Side-chain changes in a minibinder against UniProt Q89AI5

The surface that the binder covered on its target, the protein with UniProt accession Q89AI5, was mostly helical and largely nonpolar. Alanine and glycine left shallow spaces among bulkier leucines and isoleucines, with polar side chains nearby.

Target sequence: MLKTILAFDTSMSVCSISLLHKNRKYNIQKECRNNHTLYLLPMIHEILKKNHVSLNEINIIATSKGPGSFSGVRIALAVAQGISLGLNLPHVISLSTILIMAEQVWNNHKISKVLAIITVNKTSVYWIQYSRNFHGLWIKKSKAIILNLSKALEKILSLKKQWALVGNGWDKFPKNILKKIFITNITFPNSKYIISLISANSIYQKKEVLHKIIPIYLNER

Starting binder sequence: SDEIQELRDELQRLADRVEELKQKIEQLLQRVTKGKLSPEIQDEIRQLAQLIRDLLQELQRLKERIDQLGSPDVRQLEDELKTLLREVEQLKQIIQALQWAQRAHS

In silico complex, binder last:
Amino acid sequence: MLKTILAFDTSMSVCSISLLHKNRKYNIQKECRNNHTLYLLPMIHEILKKNHVSLNEINIIATSKGPGSFSGVRIALAVAQGISLGLNLPHVISLSTILIMAEQVWNNHKISKVLAIITVNKTSVYWIQYSRNFHGLWIKKSKAIILNLSKALEKILSLKKQWALVGNGWDKFPKNILKKIFITNITFPNSKYIISLISANSIYQKKEVLHKIIPIYLNER
Amino acid sequence: SDEIQELRDELQRLADRVEELKQKIEQLLQRVTKGKLSPEIQDEIRQLAQLIRDLLQELQRLKERIDQLGSPDVRQLEDELKTLLREVEQLKQIIQALQWAQRAHS
């Protein structure tokens, strides 16, 4: 039996929709900036219509839960809840934005150590480290913390191992200092790696009760 | 001061209506996960969609009245109004997605 997965992410400035149907993967993305509500439902309509897939054929809905834009994360969860209810699917899969970018690092570079830095405001960043084990699980190697830029730089300079860098907060640091660390150009998630995570390990297929999904926000709202 | 208090009172009435709408939608979410499309649930979804449209209109009219004052004394009202608009927009997205999925499912 083949899974038909609709996955989407609007946690950052780029919105992406992915569809797995009959073992084929489809992806569209668009710069949304702060207009996530204008693009998400129309983009879902587009990917289904273009690929001749009825909404009825979807049996798994997955989305990101953050960290990310307050409004963007809320809209993604809201749309996932509405579609799941209308299709009589009692649960959705929700995954961390960080894990989605980390899986992209693994798919593209086969690097298992990821350091995420995401901009919170002009003076601070969100910091978390993950390592991928042999079973395809991403294990936290630090607590998720918010650091001012000077403390984040001190922490970067104290790293003894190479880490693949993800997130949009790396532009705040001098490039010559970051050359000691492998720098990727993965600054926003792509929902096709939600599908990759789900395929990589059954732990990422853990379903959430629709009204109990707790988003992870970067903004204080 | 009397004008600002009238706006605060109206904003509070709208906030109460938004809270009622949130509770109705939460109850709907629980009931729909247990069953299929019944005529009663379809009627309730249509009623919630209308309540959302009505609330958005009322909030927009209140926003225009607050913007016309242009006073720094209304800043707290502006912040509360923004929060309510975001909440209703989220509820709108839930209902629109639900209606779309139900049409495709039926």
């Amino acid at each position: 039996m083949l899974k038909t997965i609709l996955a989407f992410d609007t946690s950052m400035s780029v919105c992406s929709i992915s569809l797995l149907h009959k073992n084929r993967k489809y992806n569209i993305q668009k710069e949304c900036r702060n207009n996530h509500t204008l693009y998400l439902l129309p983009m879902i309509h587009e990917i289904l219509k273009k690929n001749h897939v009825s909404l009825n054929e979807i049996n798994i809905i997955a989305t990101s839960k953050g960290p990310g834009s307050f409004s963007g994360v809320r809209i993604a969860l809201a749309v996932a809840q509405g579609i799941s209810l209308g299709l009589n699917l009692p649960h959705v899969i929700s995954l961390s934005t960080i894990l989605i970018m980390a899986e992209q690092v693994w798919n593209n570079h086969k690097i298992s150590k990821v350091l995420a830095i995401i901009t919170v405001n002009k003076t601070s960043v969100y910091w978390i480290q993950y390592s991928r084990n042999f079973h395809g699980l991403w294990i936290k190697k630090s607590k998720a913390i918010i650091l001012n830029l000077s403390k984040a730089l001190e922490k970067i300079l104290s790293l003894k191992k190479q880490w693949a860098l993800v997130g949009n907060g790396w532009d705040k640091f001098p490039k010559n200092i970051l050359k000691k660390i492998f720098i990727t150009n993965i600054t926003f998630p792509n929902s096709k790696y939600i599908i990759s995570l789900i395929s990589a390990n059954s732990i990422y297929q853990k379903k959430e009760v629709l009204h109990k999904i707790i988003p992870i926000y970067l903004n204080e709202r | 001061s009397d004008e600002i208090q009238e706006l605060r009172d109206e904003l509070q009435r709208l906030a109460d209506r938004v809270e009622e709408l949130k509770q109705k939608i939460e109850q709907l979410l629980q009931r729909v996960t247990k069953g299929k499309l019944s005529p009663e649930i379809q009627d309730e979804i249509r009623q919630l969609a209308q309540l959302i449209r009505d609330l958005l209109q009322e909030l927009q009219r209140l926003k225009e009245r607050i913007d016309q004052l242009g006073s720094p004394d209304v800043r707290q009202l502006e912040d509360e109004l923004k929060t309510l608009l975001r909440e209703v927009e989220q509820l709108k997205q839930i209902i629109q997605a639900l209606q779309w999925a139900q049409r495709a499912h039926s």

The 106-residue binder made most of its contacts through helix 3. Its Ile94, Ala97, Leu98 and Ala101 lay along the target between Ala78 and Leu87, while its Trp100 rested against target Leu41, Ile44, His45, Leu48 and Leu55. Helix 1 added contacts around target Leu85. All structures and binding changes described here were computed by a model, and none was measured.

Design 1. T33S, in helix 1, gave a better predicted binder than the starting design and was kept. Binder Thr33 had packed against target Pro90, whereas the smaller serine only grazed target Leu85. Elsewhere, binder Gln93 gained contact with target Ile75. Removing a methyl group may have let the binder settle differently, with the benefit appearing on another helix.

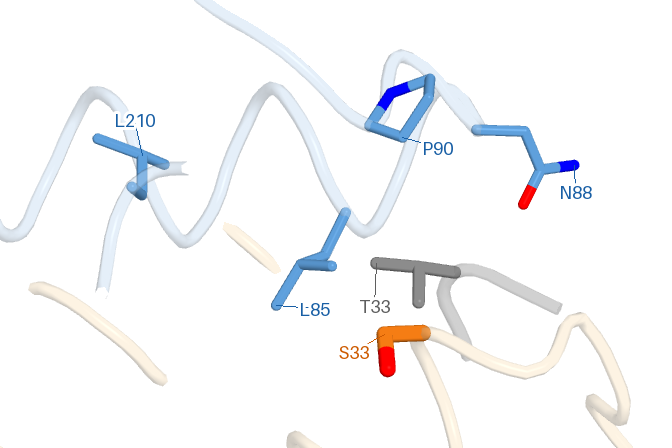
T33S, with the old side chain in gray, the new one in orange, and target Leu85, Asn88, Pro90 and Leu210 in blue. Dashes in these pictures mark polar contacts in a single prediction; the text goes by what most predictions agree on, which may be fewer bonds.

Design 2. Q93I, in helix 3, weakened predicted binding relative to the best design so far and was dropped. Glutamine had rested on target Ile75, while isoleucine met target Thr37 and Leu41. Binder Glu89 lost its contact with target Thr37, as did binder Ala97 with target Val79. The branched side chain may have found nonpolar partners at the expense of the packing around it.

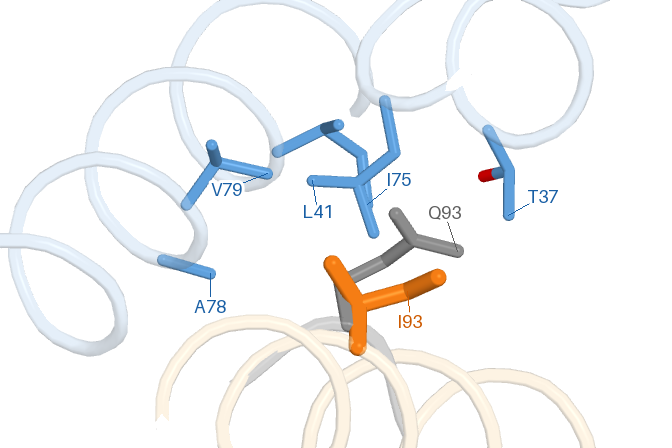
Q93I beside target Thr37, Leu41, Ile75 and Val79.

Design 3. With R86H, in helix 3, predicted binding stayed about the same, so arginine remained. It had only brushed target Phe70 and Glu220, and histidine made similarly faint contact with target Ser71. The backbones of binder Lys34 and Gly35 gained hydrogen bonds to target Asn88, while that of binder Ala104 lost its bond to target Asn56. Position 86 seemed too peripheral to matter much.

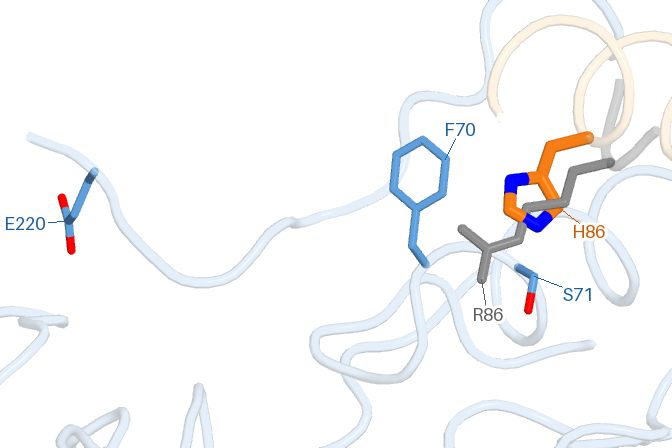
R86H near target Phe70, Ser71 and Glu220.

Design 4. I94V, in helix 3, left the binder about as likely to bind, by the model, and was not kept. Valine is one carbon smaller than isoleucine but still reached target Ala78. Helix 1 gained contacts with target Gln81 and His211, and binder Gln93 left target Ile75. The two side chains, both branched next to the backbone, apparently did the same job.

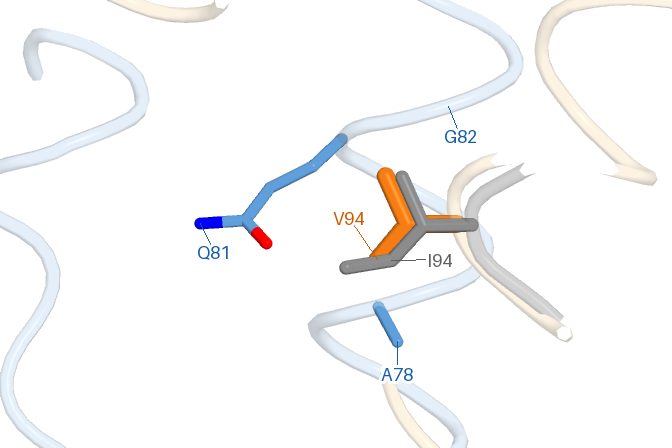
I94V with target Ala78, Gln81 and Gly82.

Design 5. I94L made predicted binding far stronger and joined T33S in the best design so far. Where isoleucine had packed against target Ala78, leucine also covered target Gln81 and Gly82, and binder Gln30 picked up target His211. Leucine branches one carbon farther from the backbone than isoleucine or valine. That shape probably suited the space left by the target's glycine, and leucine's greater preference for helices may also have helped.

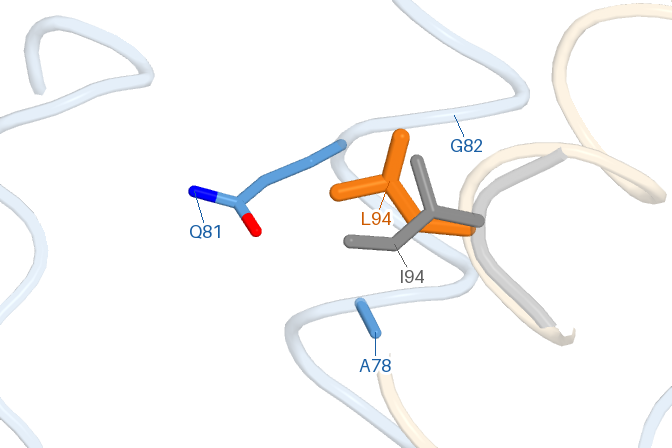
I94L with target Ala78, Gln81 and Gly82.

Design 6. E89L, in helix 3, made no appreciable difference to predicted binding and was set aside. Glutamate had leaned on target Thr37, whereas leucine scarcely reached target Ile75. New contacts elsewhere, with target Phe70, Asn88 and His211, brought no net gain. A nonpolar side chain generally pays off when buried, and this one probably remained exposed.

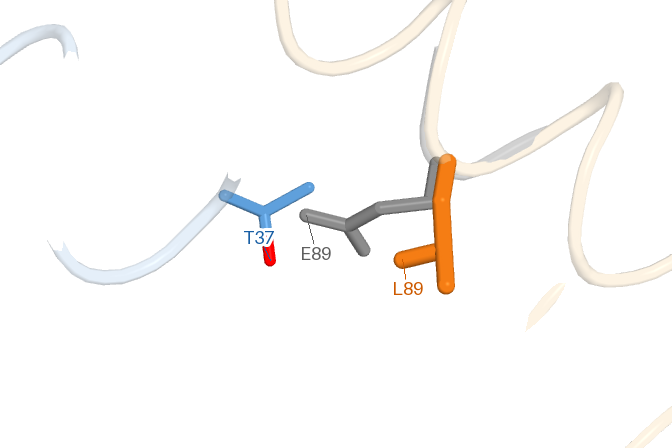
E89L next to target Thr37.

Design 7. Q90V, in helix 3, produced a comparable predicted binder and was not carried forward. Valine lay against target Arg74 and Ile75, just as glutamine had, and binder Glu26 gained contact with target His211. Glutamine's amide therefore seemed dispensable here.

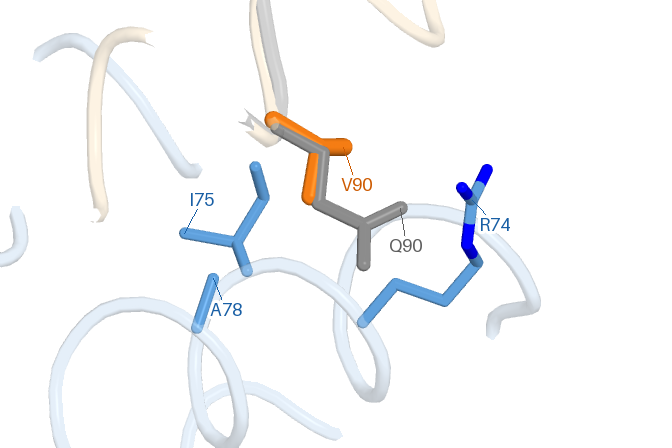
Q90V facing target Arg74, Ile75 and Ala78.

Design 8. Q90L left predicted binding roughly level with the best design so far, and glutamine stayed. Leucine retained target Arg74 and Ile75 and added Ala78, while binder Glu87 formed a salt bridge with target Arg74. However, binder Leu94, one helical turn away, lost target Gln81 and Gly82. The gains and losses may have cancelled.

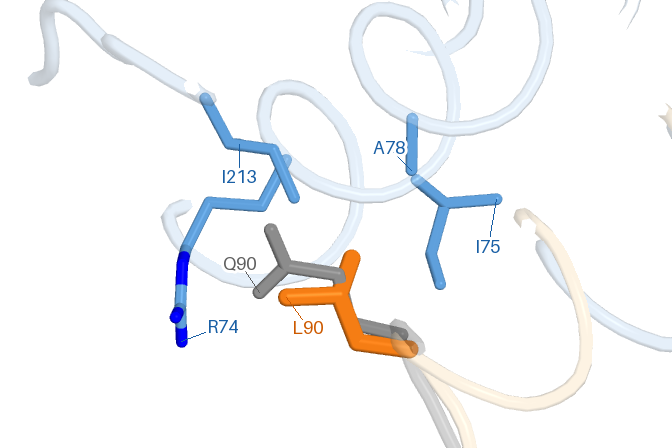
Q90L among target Arg74, Ile75, Ala78 and Ile213.

Design 9. Q90I made the design more likely to bind, by the model, and was kept. Isoleucine packed against target Arg74, whose side chain has a nonpolar stem, but gave up glutamine's contact with target Ile75. Binder Glu87 again paired with target Arg74, this time at no cost to the contacts of binder Leu94. That combination could explain the advantage, since valine had not brought the salt bridge and leucine had brought it with lost packing.

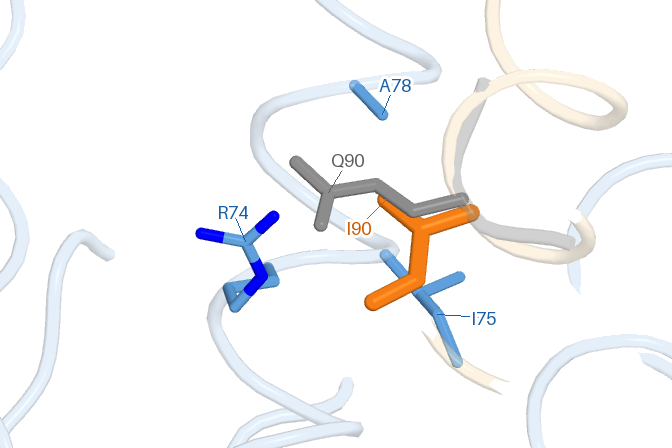
Q90I facing target Arg74, Ile75 and Ala78.

Design 10. L29K/V32L/R86Y/H105V left predicted binding essentially unchanged, and none of these mutations was retained. In helix 1, Lys29 hydrogen-bonded to target Gln81 and kept target Leu85, but lacked leucine's contacts with target Leu210 and His211. Binder positions 32, 86 and 105 still met target Leu85, Ser71 and Leu87, respectively. Helix 3 gained contacts with target Thr37 and Ile75, while binder Leu28, Gln30 and Leu94 lost some packing. A neutral total like this can hide opposing effects.

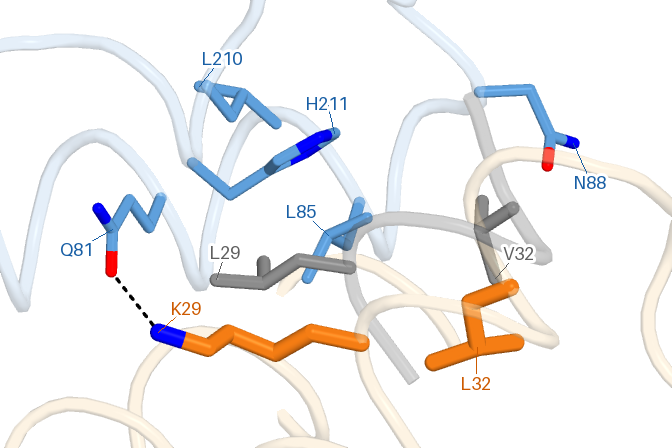
L29K/V32L near target Gln81, Leu85, Leu210 and His211.

Design 11. S33V/Q93K/W100M gave a far poorer predicted binder and was discarded. The model could not place it on the target with confidence, so there were no new contacts to interpret. Beforehand, binder Ser33 had only skimmed the target, Gln93 had touched target Thr37, and Trp100 had spanned the patch around target Leu41 and Leu48. Replacing that broad ring with slender methionine was a plausible cause, but positions 33 and 93 had also proved sensitive, and no design isolated W100M.

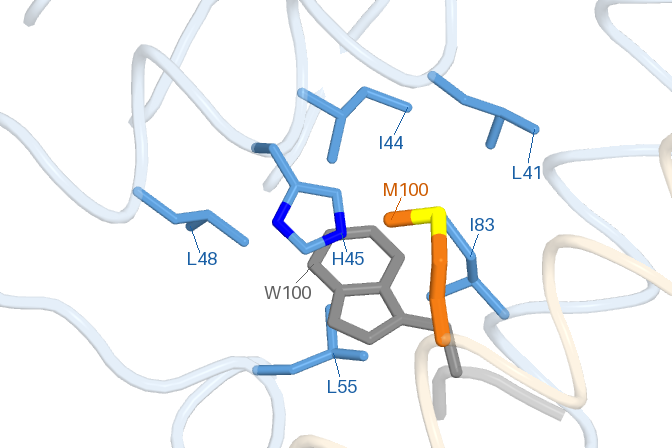
W100M amid target Leu41, Ile44, His45, Leu48, Leu55 and Ile83.

Design 12. With V32I/R86S/Q102L/H105N, predicted binding was slightly stronger, and the whole set was carried forward. Binder Leu102 settled onto target Gly86, which glutamine had hardly reached. Asn105 kept histidine's contact with target Leu87 and added a hydrogen bond to the backbone of Gly86. Ile32 stayed on target Leu85, while Ser86 lost arginine's hydrogen bond to target Ser71. Binder Glu89 regained target Thr37, and binder Leu28 and Leu29 shed contacts. Closer coverage of the glycine's accessible backbone may have helped, though no mutation could be credited alone.

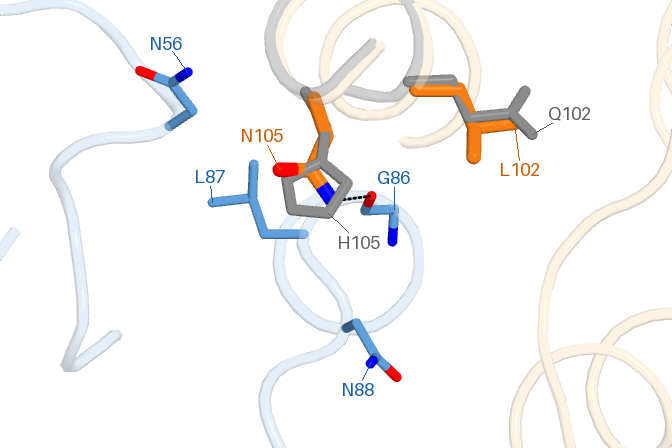
Q102L/H105N beside target Asn56, Gly86, Leu87 and Asn88.

Design 13. I90W made the binder less likely to bind, by the model, so isoleucine stayed. Tryptophan kept the packing against target Arg74, hydrogen-bonded to its backbone and reached target Ala78, while binder Gln93 gained target Ile75. These added contacts did not explain the decline, although the large ring may have been awkward to accommodate.

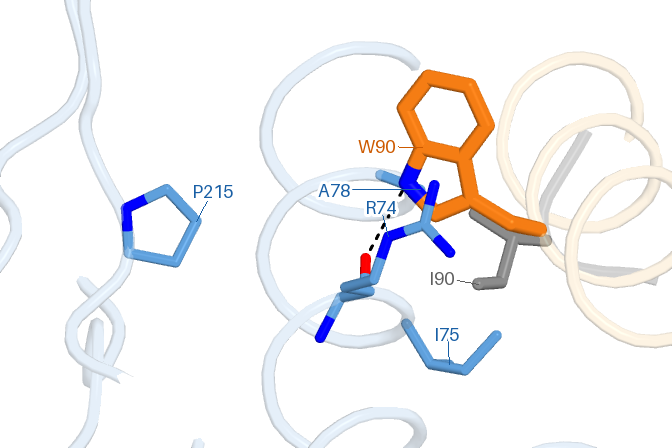
I90W with target Arg74, Ile75, Ala78 and Pro215.

Design 14. L102N had little effect on predicted binding and was not adopted. Asparagine only brushed target Gly86, where leucine had packed, and binder Lys34 and Gly35 gained backbone hydrogen bonds to target Asn88. Either those bonds compensated or leucine's contact had contributed little.

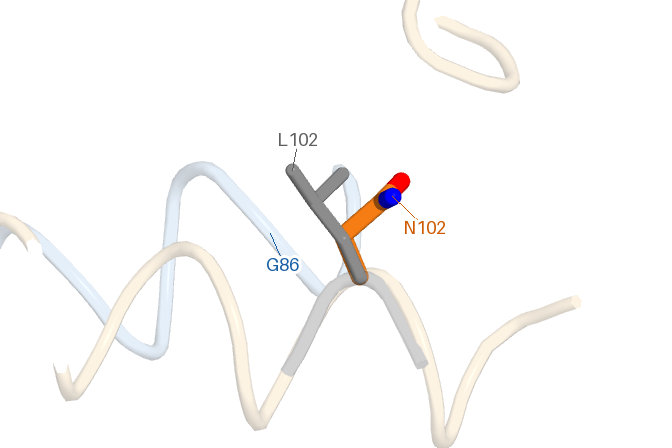
L102N next to target Gly86.

The best design overall was design 12, carrying V32I/T33S/R86S/Q90I/I94L/Q102L/H105N. It was a far better predicted binder than the start, and its interface was modelled with confidence.

Final binder sequence: SDEIQELRDELQRLADRVEELKQKIEQLLQRISKGKLSPEIQDEIRQLAQLIRDLLQELQRLKERIDQLGSPDVRQLEDELKTLLSEVEILKQLIQALQWALRANS

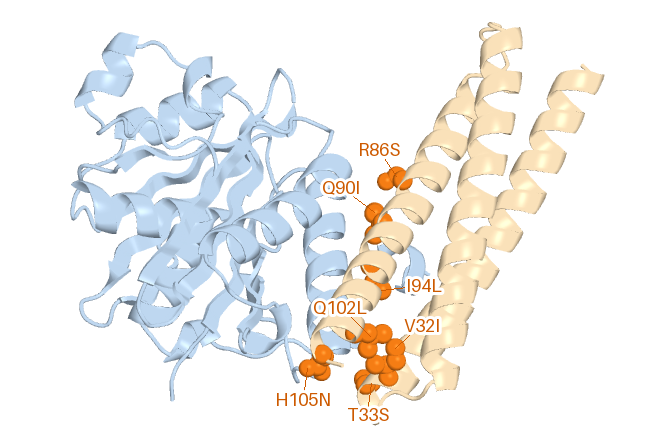
The final complex, with the target in pale blue, the binder in pale orange and side chains that differ from the start as orange spheres.

The predictions favored a largely nonpolar face on binder helix 3, with carefully matched shapes. The clearest preferences were leucine at 94, over target Ala78, and isoleucine at 90, against target Arg74. Binder Ala97, Leu98, Ala101 and Ala104 lined the interface but were never varied, and the case for a large aromatic ring at 100 rested on its broad contacts and a combined mutation. On helix 1, the model preferred serine to threonine at 33, while aliphatic residues at 32 covered target Leu85. Binder positions 86, 89 and 102 tolerated the changes tried. The predictions argued against isoleucine at 93, tryptophan at 90 and the combination S33V/Q93K/W100M.